Sidechain changes in an antibody against a probable Fe(2+)-trafficking protein

A tyrosine sits beside a histidine on one helix of the probable Fe(2+)-trafficking protein from Chloroflexota. Nearby, a helical stretch presents a phenylalanine between glutamates and leads into a glycine-rich loop. This surface was the site for an antibody Fv.

Target sequence: MTRETKTITVVQCVKLGQELPALDRPPFPGPLGQRIYDEISKYAYSQWQDQARLLINHYGLNMADPRSQEFLFEQMEAFLFDEGSGAAVAGAPVAGGKGGPARK

Starting design: VH: QVQLVQSGAEVKKPGASVKVSCKAFGYTFTIYSIHWVRQAPGQGLEWVGWINPKLGITNYAQKFQGRVTMTRDTSISTAYMELSRLRSDDTAVYYCARFTWKHAALDIWGQGTMVTVSS VL: DIQMTQSPSSVSASVGDRVTIACRASESIGDYFNWYQQRPGKAPQLLIYAVSKLQSGVPSRFSGSGSGTDFTLTINSLQPEDFATYYCQQTFYSTETFGGGTKLEIK

The predicted pose of the binder on its target:
Amino acid sequence: MTRETKTITVVQCVKLGQELPALDRPPFPGPLGQRIYDEISKYAYSQWQDQARLLINHYGLNMADPRSQEFLFEQMEAFLFDEGSGAAVAGAPVAGGKGGPARK
Amino acid sequence: QVQLVQSGAEVKKPGASVKVSCKAFGYTFTIYSIHWVRQAPGQGLEWVGWINPKLGITNYAQKFQGRVTMTRDTSISTAYMELSRLRSDDTAVYYCARFTWKHAALDIWGQGTMVTVSS
Amino acid sequence: DIQMTQSPSSVSASVGDRVTIACRASESIGDYFNWYQQRPGKAPQLLIYAVSKLQSGVPSRFSGSGSGTDFTLTINSLQPEDFATYYCQQTFYSTETFGGGTKLEIK
């Protein structure tokens, strides 16, 4: 009986500092979504999702509100890539695949 | 390099208002909430409230509700706390501090602003 | 509001001693619990976050422990620069609370 082996894609996770399982696909379209797919492990992204739930509850965010969405995107960039500088992700990063401004 | 720099000491009479400023350097001002904490002479720390600089949302300790207003000007990376109807027991050092959700803690503190209320 | 009760309110100790400071929350706060150090005439500084995690630059002689409602700060081998006031804090609710403080004095 032949068993098919599933390939697990890995990424050098810049948040956790090691090679770990990647996300199955970019979490959303655009340069930031592609950068996350290229540079962030599924485990680091899961940590962000937990943090996002805290922020939504703490500030009472309405996710249909564009200002709340923009706030969370800025928090996501800071959480995953750098602390206190959303501007550091504004460019078109070359390493890991793509680039371009990530903010909506 | 990351720092919060506060305005200078103030002397006020009872019934007046005071507005303390807190300017952020070395980080993206809108990412972190700014908390205000005061300390009366010889006393402990007392949380006054916080402001989210991106959204302008505030939360005040019940004791200060109706007397405190927290604002910010994102174009100059500056938070403000205004306390009105001052009384002698408002005499304290007022600190601003940066809150990071990474630690759920106040990781950077301003130098403090002494506010003295005397008749 | 959550009450944070520190004990003792002051402690006298000598350089080299081991010191333990307690803080109790009036209800469970998970690991949303921090310690701050305030040296005389200075602003407070974050010492420990998430119960037991040392802030960058804090010496390893400091440690934190506890869970739920009961928390402890321990200083092993006390140094001259450790004579300060220590405050606990909960950040579980968006209305935060500090403990009353513990002043550590030289014996």
């Amino acid at each position: 009986m032949t068993r098919e082996t599933k390939t697990i894609t890995v990424v050098q996770c810049v948040k956790l500092g090691q090679e770990l399982p990647a996300l199955d696909r970019p979490p959303f379209p655009g340069p930031l979504g592609q950068r996350i797919y290229d540079e962030i492990s599924k485990y680091a992204y899961s940590q962000w999702q937990d943090q996002a739930r805290l922020l939504i509850n703490h500030y009472g965010l309405n996710m249909a509100d564009p200002r709340s969405q923009e706030f969370l995107f800025e928090q996501m960039e800071a959480f995953l890539f750098d602390e206190g500088s959303g501007a550091a992700v504004a460019g078109a990063p070359v390493a890991g695949g793509k680039g371009g401004p990530a903010r909506k | 390099q990351v720092q919060l720099v506060q305005s200078g000491a103030e002397v006020k009479k009872p019934g007046a208002s005071v507005k303390v400023s807190c300017k952020a350097f070395g980080y993206t001002f809108t990412i972190y909430s700014i908390h205000w904490v005061r300390q009366a002479p010889g006393q402990g720390l007392e949380w006054v409230g916080w402001i989210n600089p991106k959204l302008g949302i505030t939360n005040y300790a019940q004791k200060f509700q109706g007397r405190v207003t927290m604002t910010r000007d994102t174009s100059i990376s500056t938070a403000y706390m205004e306390l009105s109807r001052l009384r002698s027991d408002d005499t304290a050092v007022y600190y601003c501090a940066r809150f990071t959700w990474k630690h759920a803690a106040l990781d950077i503190w301003g130098q403090g602003t002494m506010v003295t209320v005397s008749s | 509001d959550i009450q944070m009760t520190q004990s003792p309110s002051s402690v006298s100790a000598s350089v080299g001693d081991r010191v333990t400071i307690a803080c109790r929350a009036s209800e469970s706060i998970g690991d949303y619990f921090n310690w701050y150090q305030q040296r005389p005439g200075k602003a407070p500084q974050l010492l420990i976050y998430a119960v037991s995690k040392l802030q960058s630059g804090v010496p390893s002689r400091f440690s934190g422990s506890g869970s739920g409602t009961d928390f402890t700060l321990t200083i092993n081998s006390l140094q001259p620069e450790d004579f300060a006031t220590y405050y606990c804090q909960q950040t579980f609710y968006s209305t935060e609370t500090f403990g009353g403080g513990t002043k550590l004095e030289i014996k």

All structures and changes in binding here were computed, and none was measured. Numbering is sequential along each chain. Antibody residues are marked VH or VL, and the others belong to the target.

Round 1. VH S33M + VH L55E + VL S94L was strongly disfavored by the calculation. In the starting design, VH S33 hydrogen-bonded to target Y59, VH L55 lay against R67 and F71, and VL S94 touched H58. The variant could not be placed reliably. Losing a hydroxyl and putting a charge beside F71 were both plausible costs.

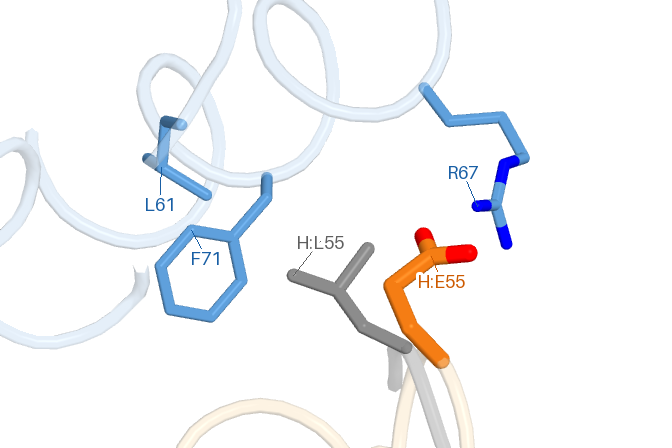
VH L55E overlaid on the earlier pose, with the old side chain gray, the new one orange and target L61, R67 and F71 blue. In every panel, a dashed line is a polar contact in that particular model; the discussion ignores those that don't recur across predictions.

Round 2. VH N52W + VH W101Y was predicted to bind far worse than the start. VH N52 had rested against target Y59 and F71, while VH W101 covered target L55 and H58 and bonded to Q51 through its backbone. No dependable structure emerged, so crowding by the new tryptophan was only a possible cause.

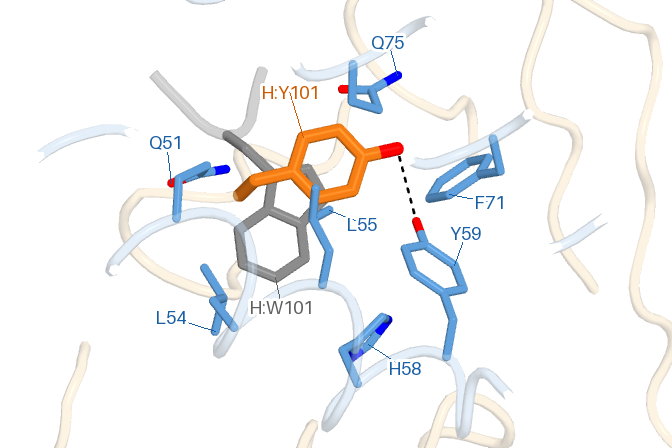
VH W101Y with target Q51, L54, L55, H58 and Y59.

Round 3. VH Y27H + VH T28L + VH L55Y was far inferior by the score, leaving the start as the running best. VH Y27 had no steady partner, VH T28 hydrogen-bonded to the target G84 backbone, and VH L55 met R67 and F71. Leucine lacks threonine's hydroxyl, but the variant's placement was too uncertain to assign blame.

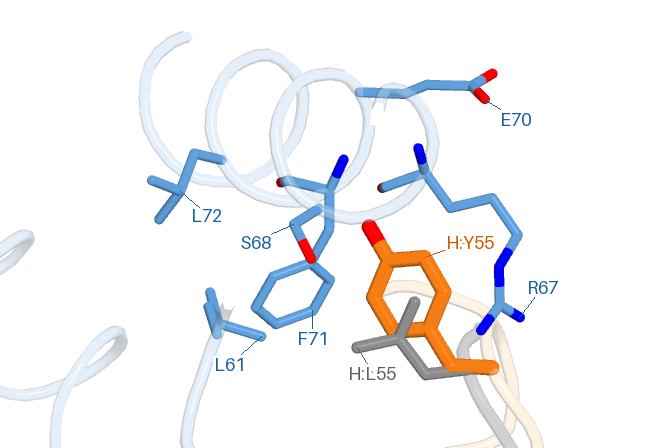
VH L55Y overlaid on the earlier pose, near target R67, E70 and F71.

Round 4. VH Y32Q + VL Y93K was predicted to be beneficial and became the running best. VH Y32 had leaned on target E83, whereas the glutamine made no lasting contact, nor did either residue at VL 93. The antibody shifted, bringing VH W101 against Y59. That may have helped, but neither mutation could be credited alone.

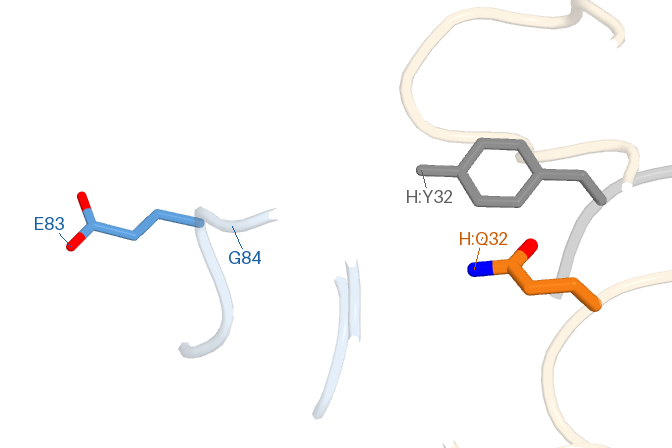
VH Y32Q with target E83 and G84.

Round 5. VH N52S was predicted to bind worse than the new running best. Asparagine had touched the rings of target Y59 and F71, but serine only grazed F71 in a shifted pose. The shorter side chain probably left this space underfilled.

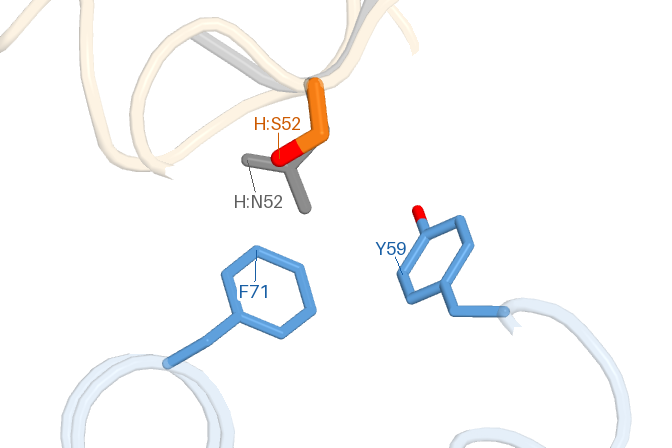
VH N52S with target Y59 and F71.

Round 6. The calculation favored VH S33D + VH W50Y + VH K54R, and all were carried forward. VH D33 kept the hydrogen bond to target Y59, for which a carboxylate is a good acceptor, and also pressed against it. VH Y50 gave up tryptophan's contact with Y59 but stayed on H58 and added a hydrogen bond there. VH R54 retained lysine's F71 contact and salt bridges to E70 and E74, though not its backbone bond to R67. As the antibody moved, VH T30 bonded to E74, VH Y27 met S85 and VH T28 paired backbones with G84, while VL S94 slipped away from H58. The gain may have been spread across this network.

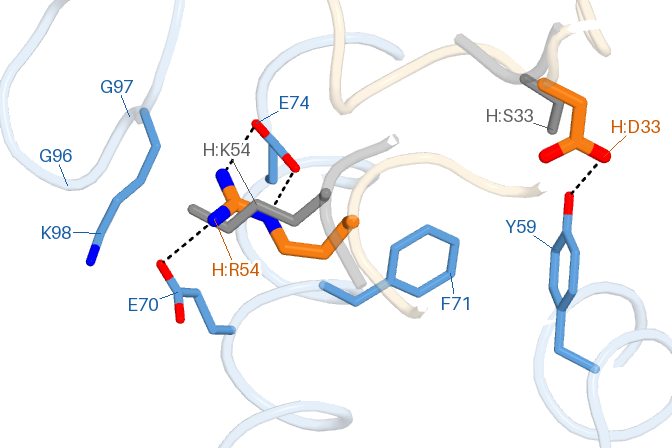
VH K54R and VH S33D with target Y59, E70, F71 and E74.

Round 7. VH D33S + VH R54Y was predicted to be strongly deleterious. It removed the aspartate at target Y59 and the arginine bridging E70 and E74, and no trustworthy complex was obtained. Serine had been tolerated at VH 33 earlier, which made the lost positive charge the likelier cause.

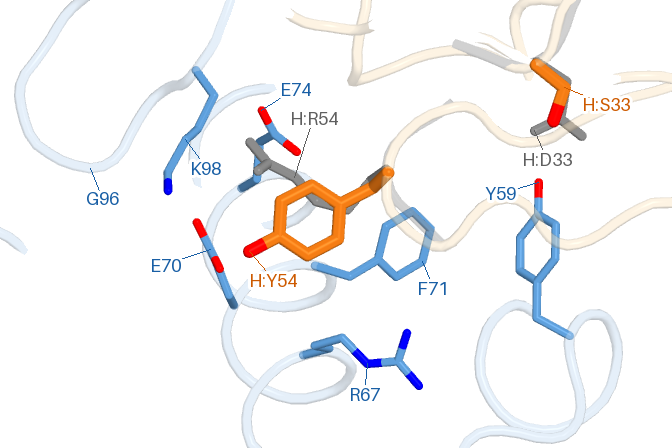
VH R54Y and VH D33S overlaid on the earlier pose, with target Y59, E70, F71 and E74.

Round 8. With VH T30N + VH W101E, predicted binding fell far below the running best. VH T30 had bonded to target E74, and VH W101 had spanned target L54, L55, H58 and Y59, hydrogen-bonding to the last. The new arrangement was uncertain, but a charged glutamate seemed a poor substitute for a broad ring on this largely nonpolar patch.

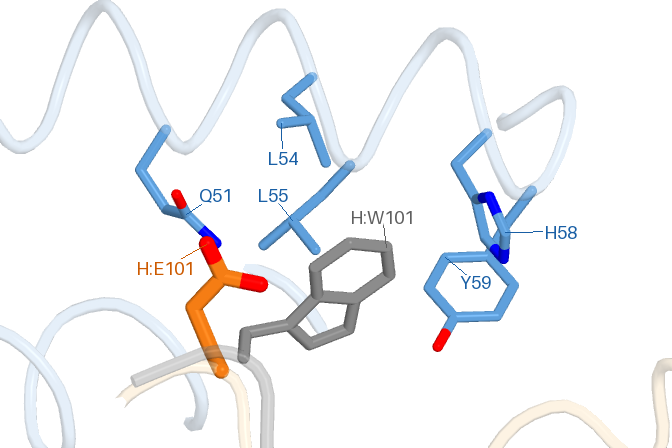
VH W101E overlaid on the earlier pose, with target L54, L55, H58 and Y59.

Round 9. VH Q32Y was superior by the score and joined the running best. Glutamine had only brushed target S85, whereas the restored tyrosine settled against it. The pose shifted, breaking the VH R54 salt bridge to E70 and the contacts of VH L55 with R67 and VH W101 with Y59. The ring's fit against the loop apparently outweighed these losses, so removing it may not have been what helped in round 4.

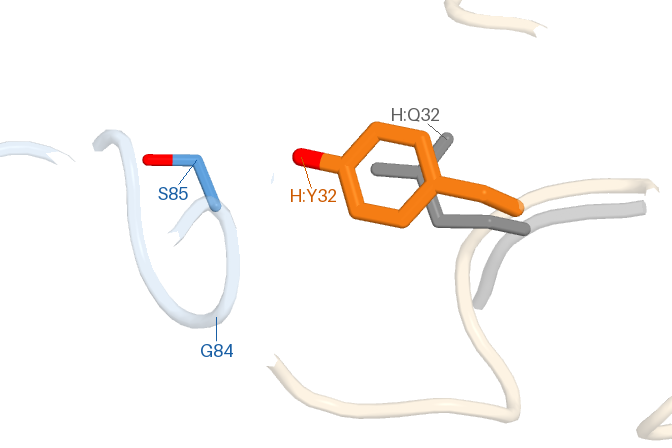
VH Q32Y with target G84 and S85.

Round 10. VH I31T + VH L55I + VH I57L was heavily disfavored by the calculation. VH I31 had nestled among target E74, A78 and G84, its backbone bonded to Q75, while VH L55 touched F71 and VH I57 touched Y59. The variant had no reliable pose. Although the swaps looked mild, side-chain shape or nonpolar surface probably mattered somewhere among them.

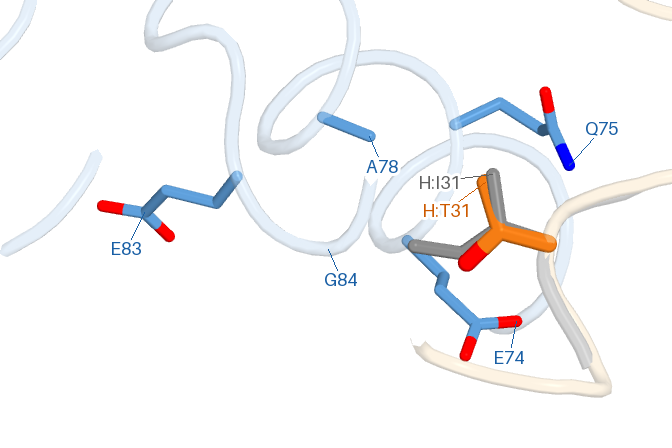
VH I31T overlaid on the earlier pose, with target E74, Q75, A78 and G84.

Round 11. VH G26I + VH T30G + VH R54E was predicted to bind much worse. VH 26 lost a faint contact with target G86, and VH 30 lost its hydrogen bond to E74. VH E54 still touched F71 but put negative charge beside E70 and E74, making repulsion a likely contributor. VH I31 also left A78, and new contacts from VH N52 and VH K102 did not compensate.

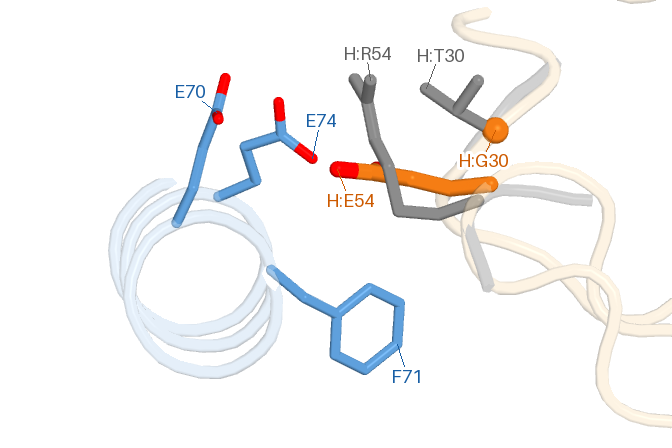
VH R54E and VH T30G with target E70, F71 and E74, the old binder overlaid on the new pose.

Round 12. VH R98S + VL S94G was inferior to the running best by the score. VH R98 had hydrogen-bonded to the backbone of target S85, and VL S94 had skimmed H58. Neither replacement held a contact, presumably for lack of reach. In the altered pose, VH W101 regained Y59 but VH Y50 no longer lay against H58.

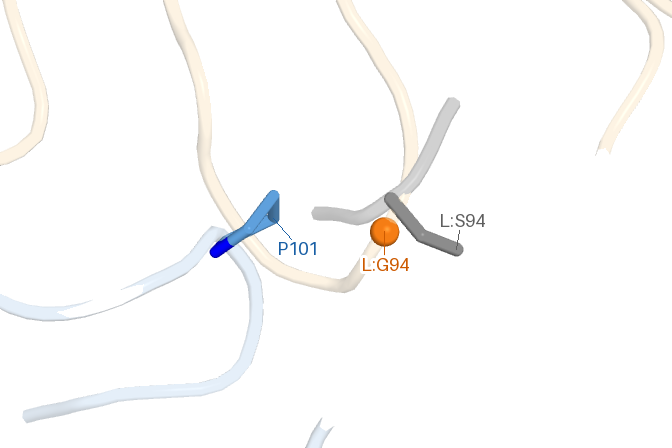
VL S94G with target P101, the old binder overlaid on the new pose.

Round 13. VH G26K + VH T28L was predicted to be deleterious. The lysine found no steady partner in place of glycine's light touch on target G86. The leucine lay against E74, abandoning threonine's contact and backbone bond with G84. VH R54 recovered its salt bridge to E70, but that apparently did not offset the lost loop contacts.

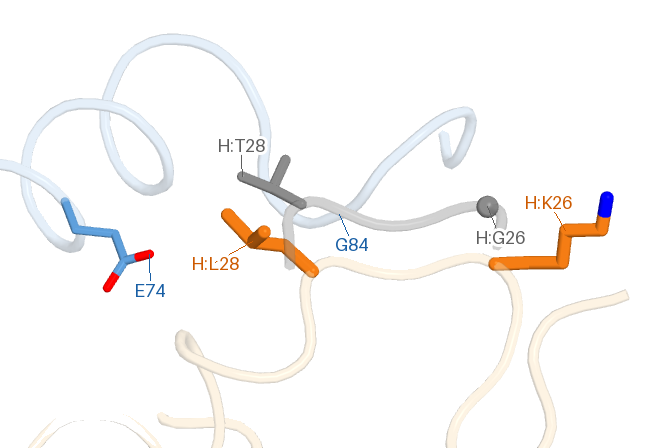
VH T28L and VH G26K with target E74 and G84.

Round 14. The calculation strongly disfavored VH T28N + VH R54E + VH W101L. The original residues had engaged, respectively, target G84, the F71 and E74 pair, and the L54, L55 and H58 patch. No credible pose remained. Reversing a charge and shrinking the tryptophan were both plausible causes, but their effects could not be separated.

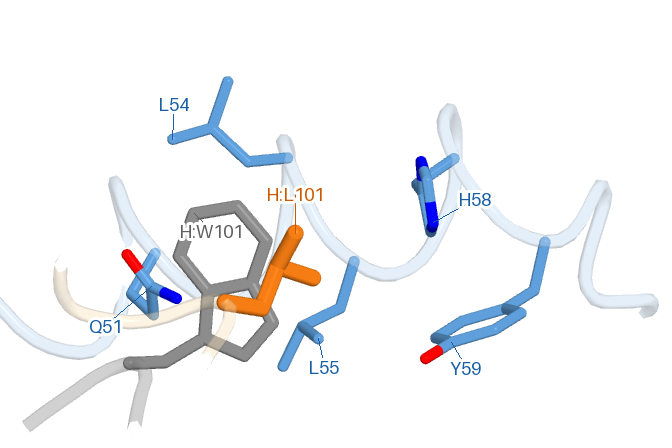
VH W101L with target L54, L55, H58 and Y59.

Round 15. VH G26Y + VH R98S was far inferior by the score. The glancing contact with target G86 and the bond to the S85 backbone disappeared, although VH R54 again reached E70. The drop exceeded that of round 12, which shared VH R98S. The contacts did not explain the difference, though glycine's backbone freedom may have mattered.

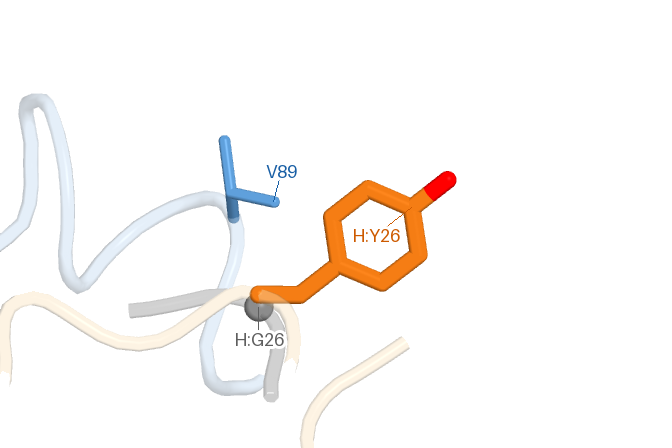
VH G26Y with target V89, the old binder overlaid on the new pose.

Round 16. VH D33I was predicted to bind far worse than the running best. Aspartate had touched and hydrogen-bonded to target Y59, and with isoleucine the complex could not be modelled with confidence. This lone mutation suggested a need for a small polar side chain, consistent with the earlier serine and methionine variants.

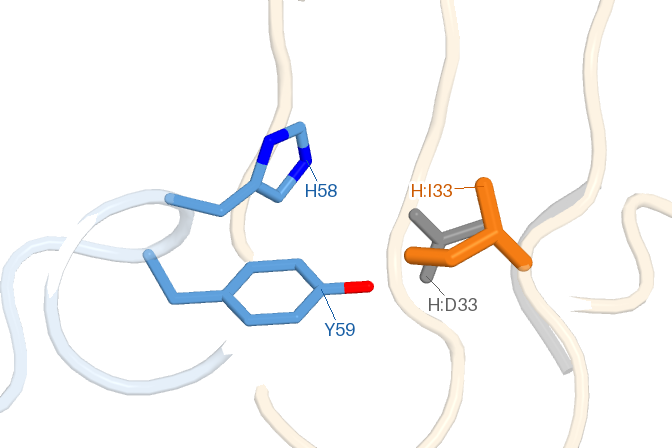
VH D33I overlaid on the earlier pose, with target H58 and Y59.

The best design overall came from round 9 and differed from the start by VH S33D + VH W50Y + VH K54R + VL Y93K. It was predicted to bind far better than the start, with moderate confidence in the modelled interface.

Final design: VH: QVQLVQSGAEVKKPGASVKVSCKAFGYTFTIYDIHWVRQAPGQGLEWVGYINPRLGITNYAQKFQGRVTMTRDTSISTAYMELSRLRSDDTAVYYCARFTWKHAALDIWGQGTMVTVSS VL: DIQMTQSPSSVSASVGDRVTIACRASESIGDYFNWYQQRPGKAPQLLIYAVSKLQSGVPSRFSGSGSGTDFTLTINSLQPEDFATYYCQQTFKSTETFGGGTKLEIK

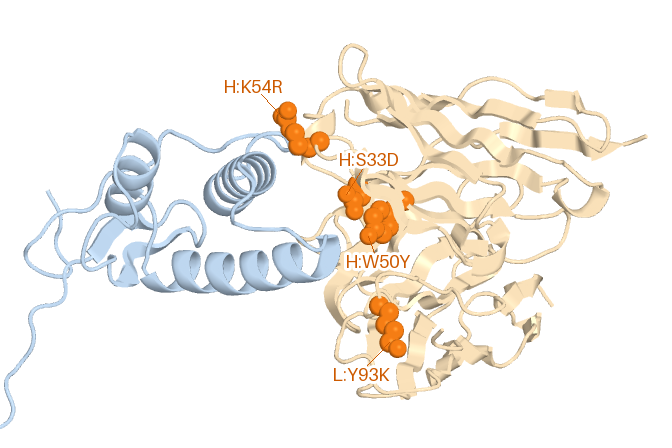
The final complex, with the target pale blue, the antibody pale orange and the side chains that differ from the start as orange spheres.

The predictions favored an interface carried by VH. Around target H58 and Y59, they preferred hydrogen-bonding partners, aspartate at VH 33 and tyrosine at VH 50, with VH N52 and VH I57 filling in beside Y59. A broad tryptophan at VH 101 covered target L54, L55 and H58. The glutamates flanking F71 suited a long, positive side chain at VH 54, supported by VH T30 at E74 and nonpolar VH L55 at F71. The loop at G84 and S85 was met by VH Y27, VH T28, VH I31, the ring of VH Y32 and the long reach of VH R98.

Single mutations argued against isoleucine at VH 33, serine at VH 52 and, in the later background, glutamine at VH 32. Combined mutations argued less directly against losing the positive charge at VH 54, shrinking VH W101 or VH R98, and replacing VH G26, VH T28, VH T30 or VH L55.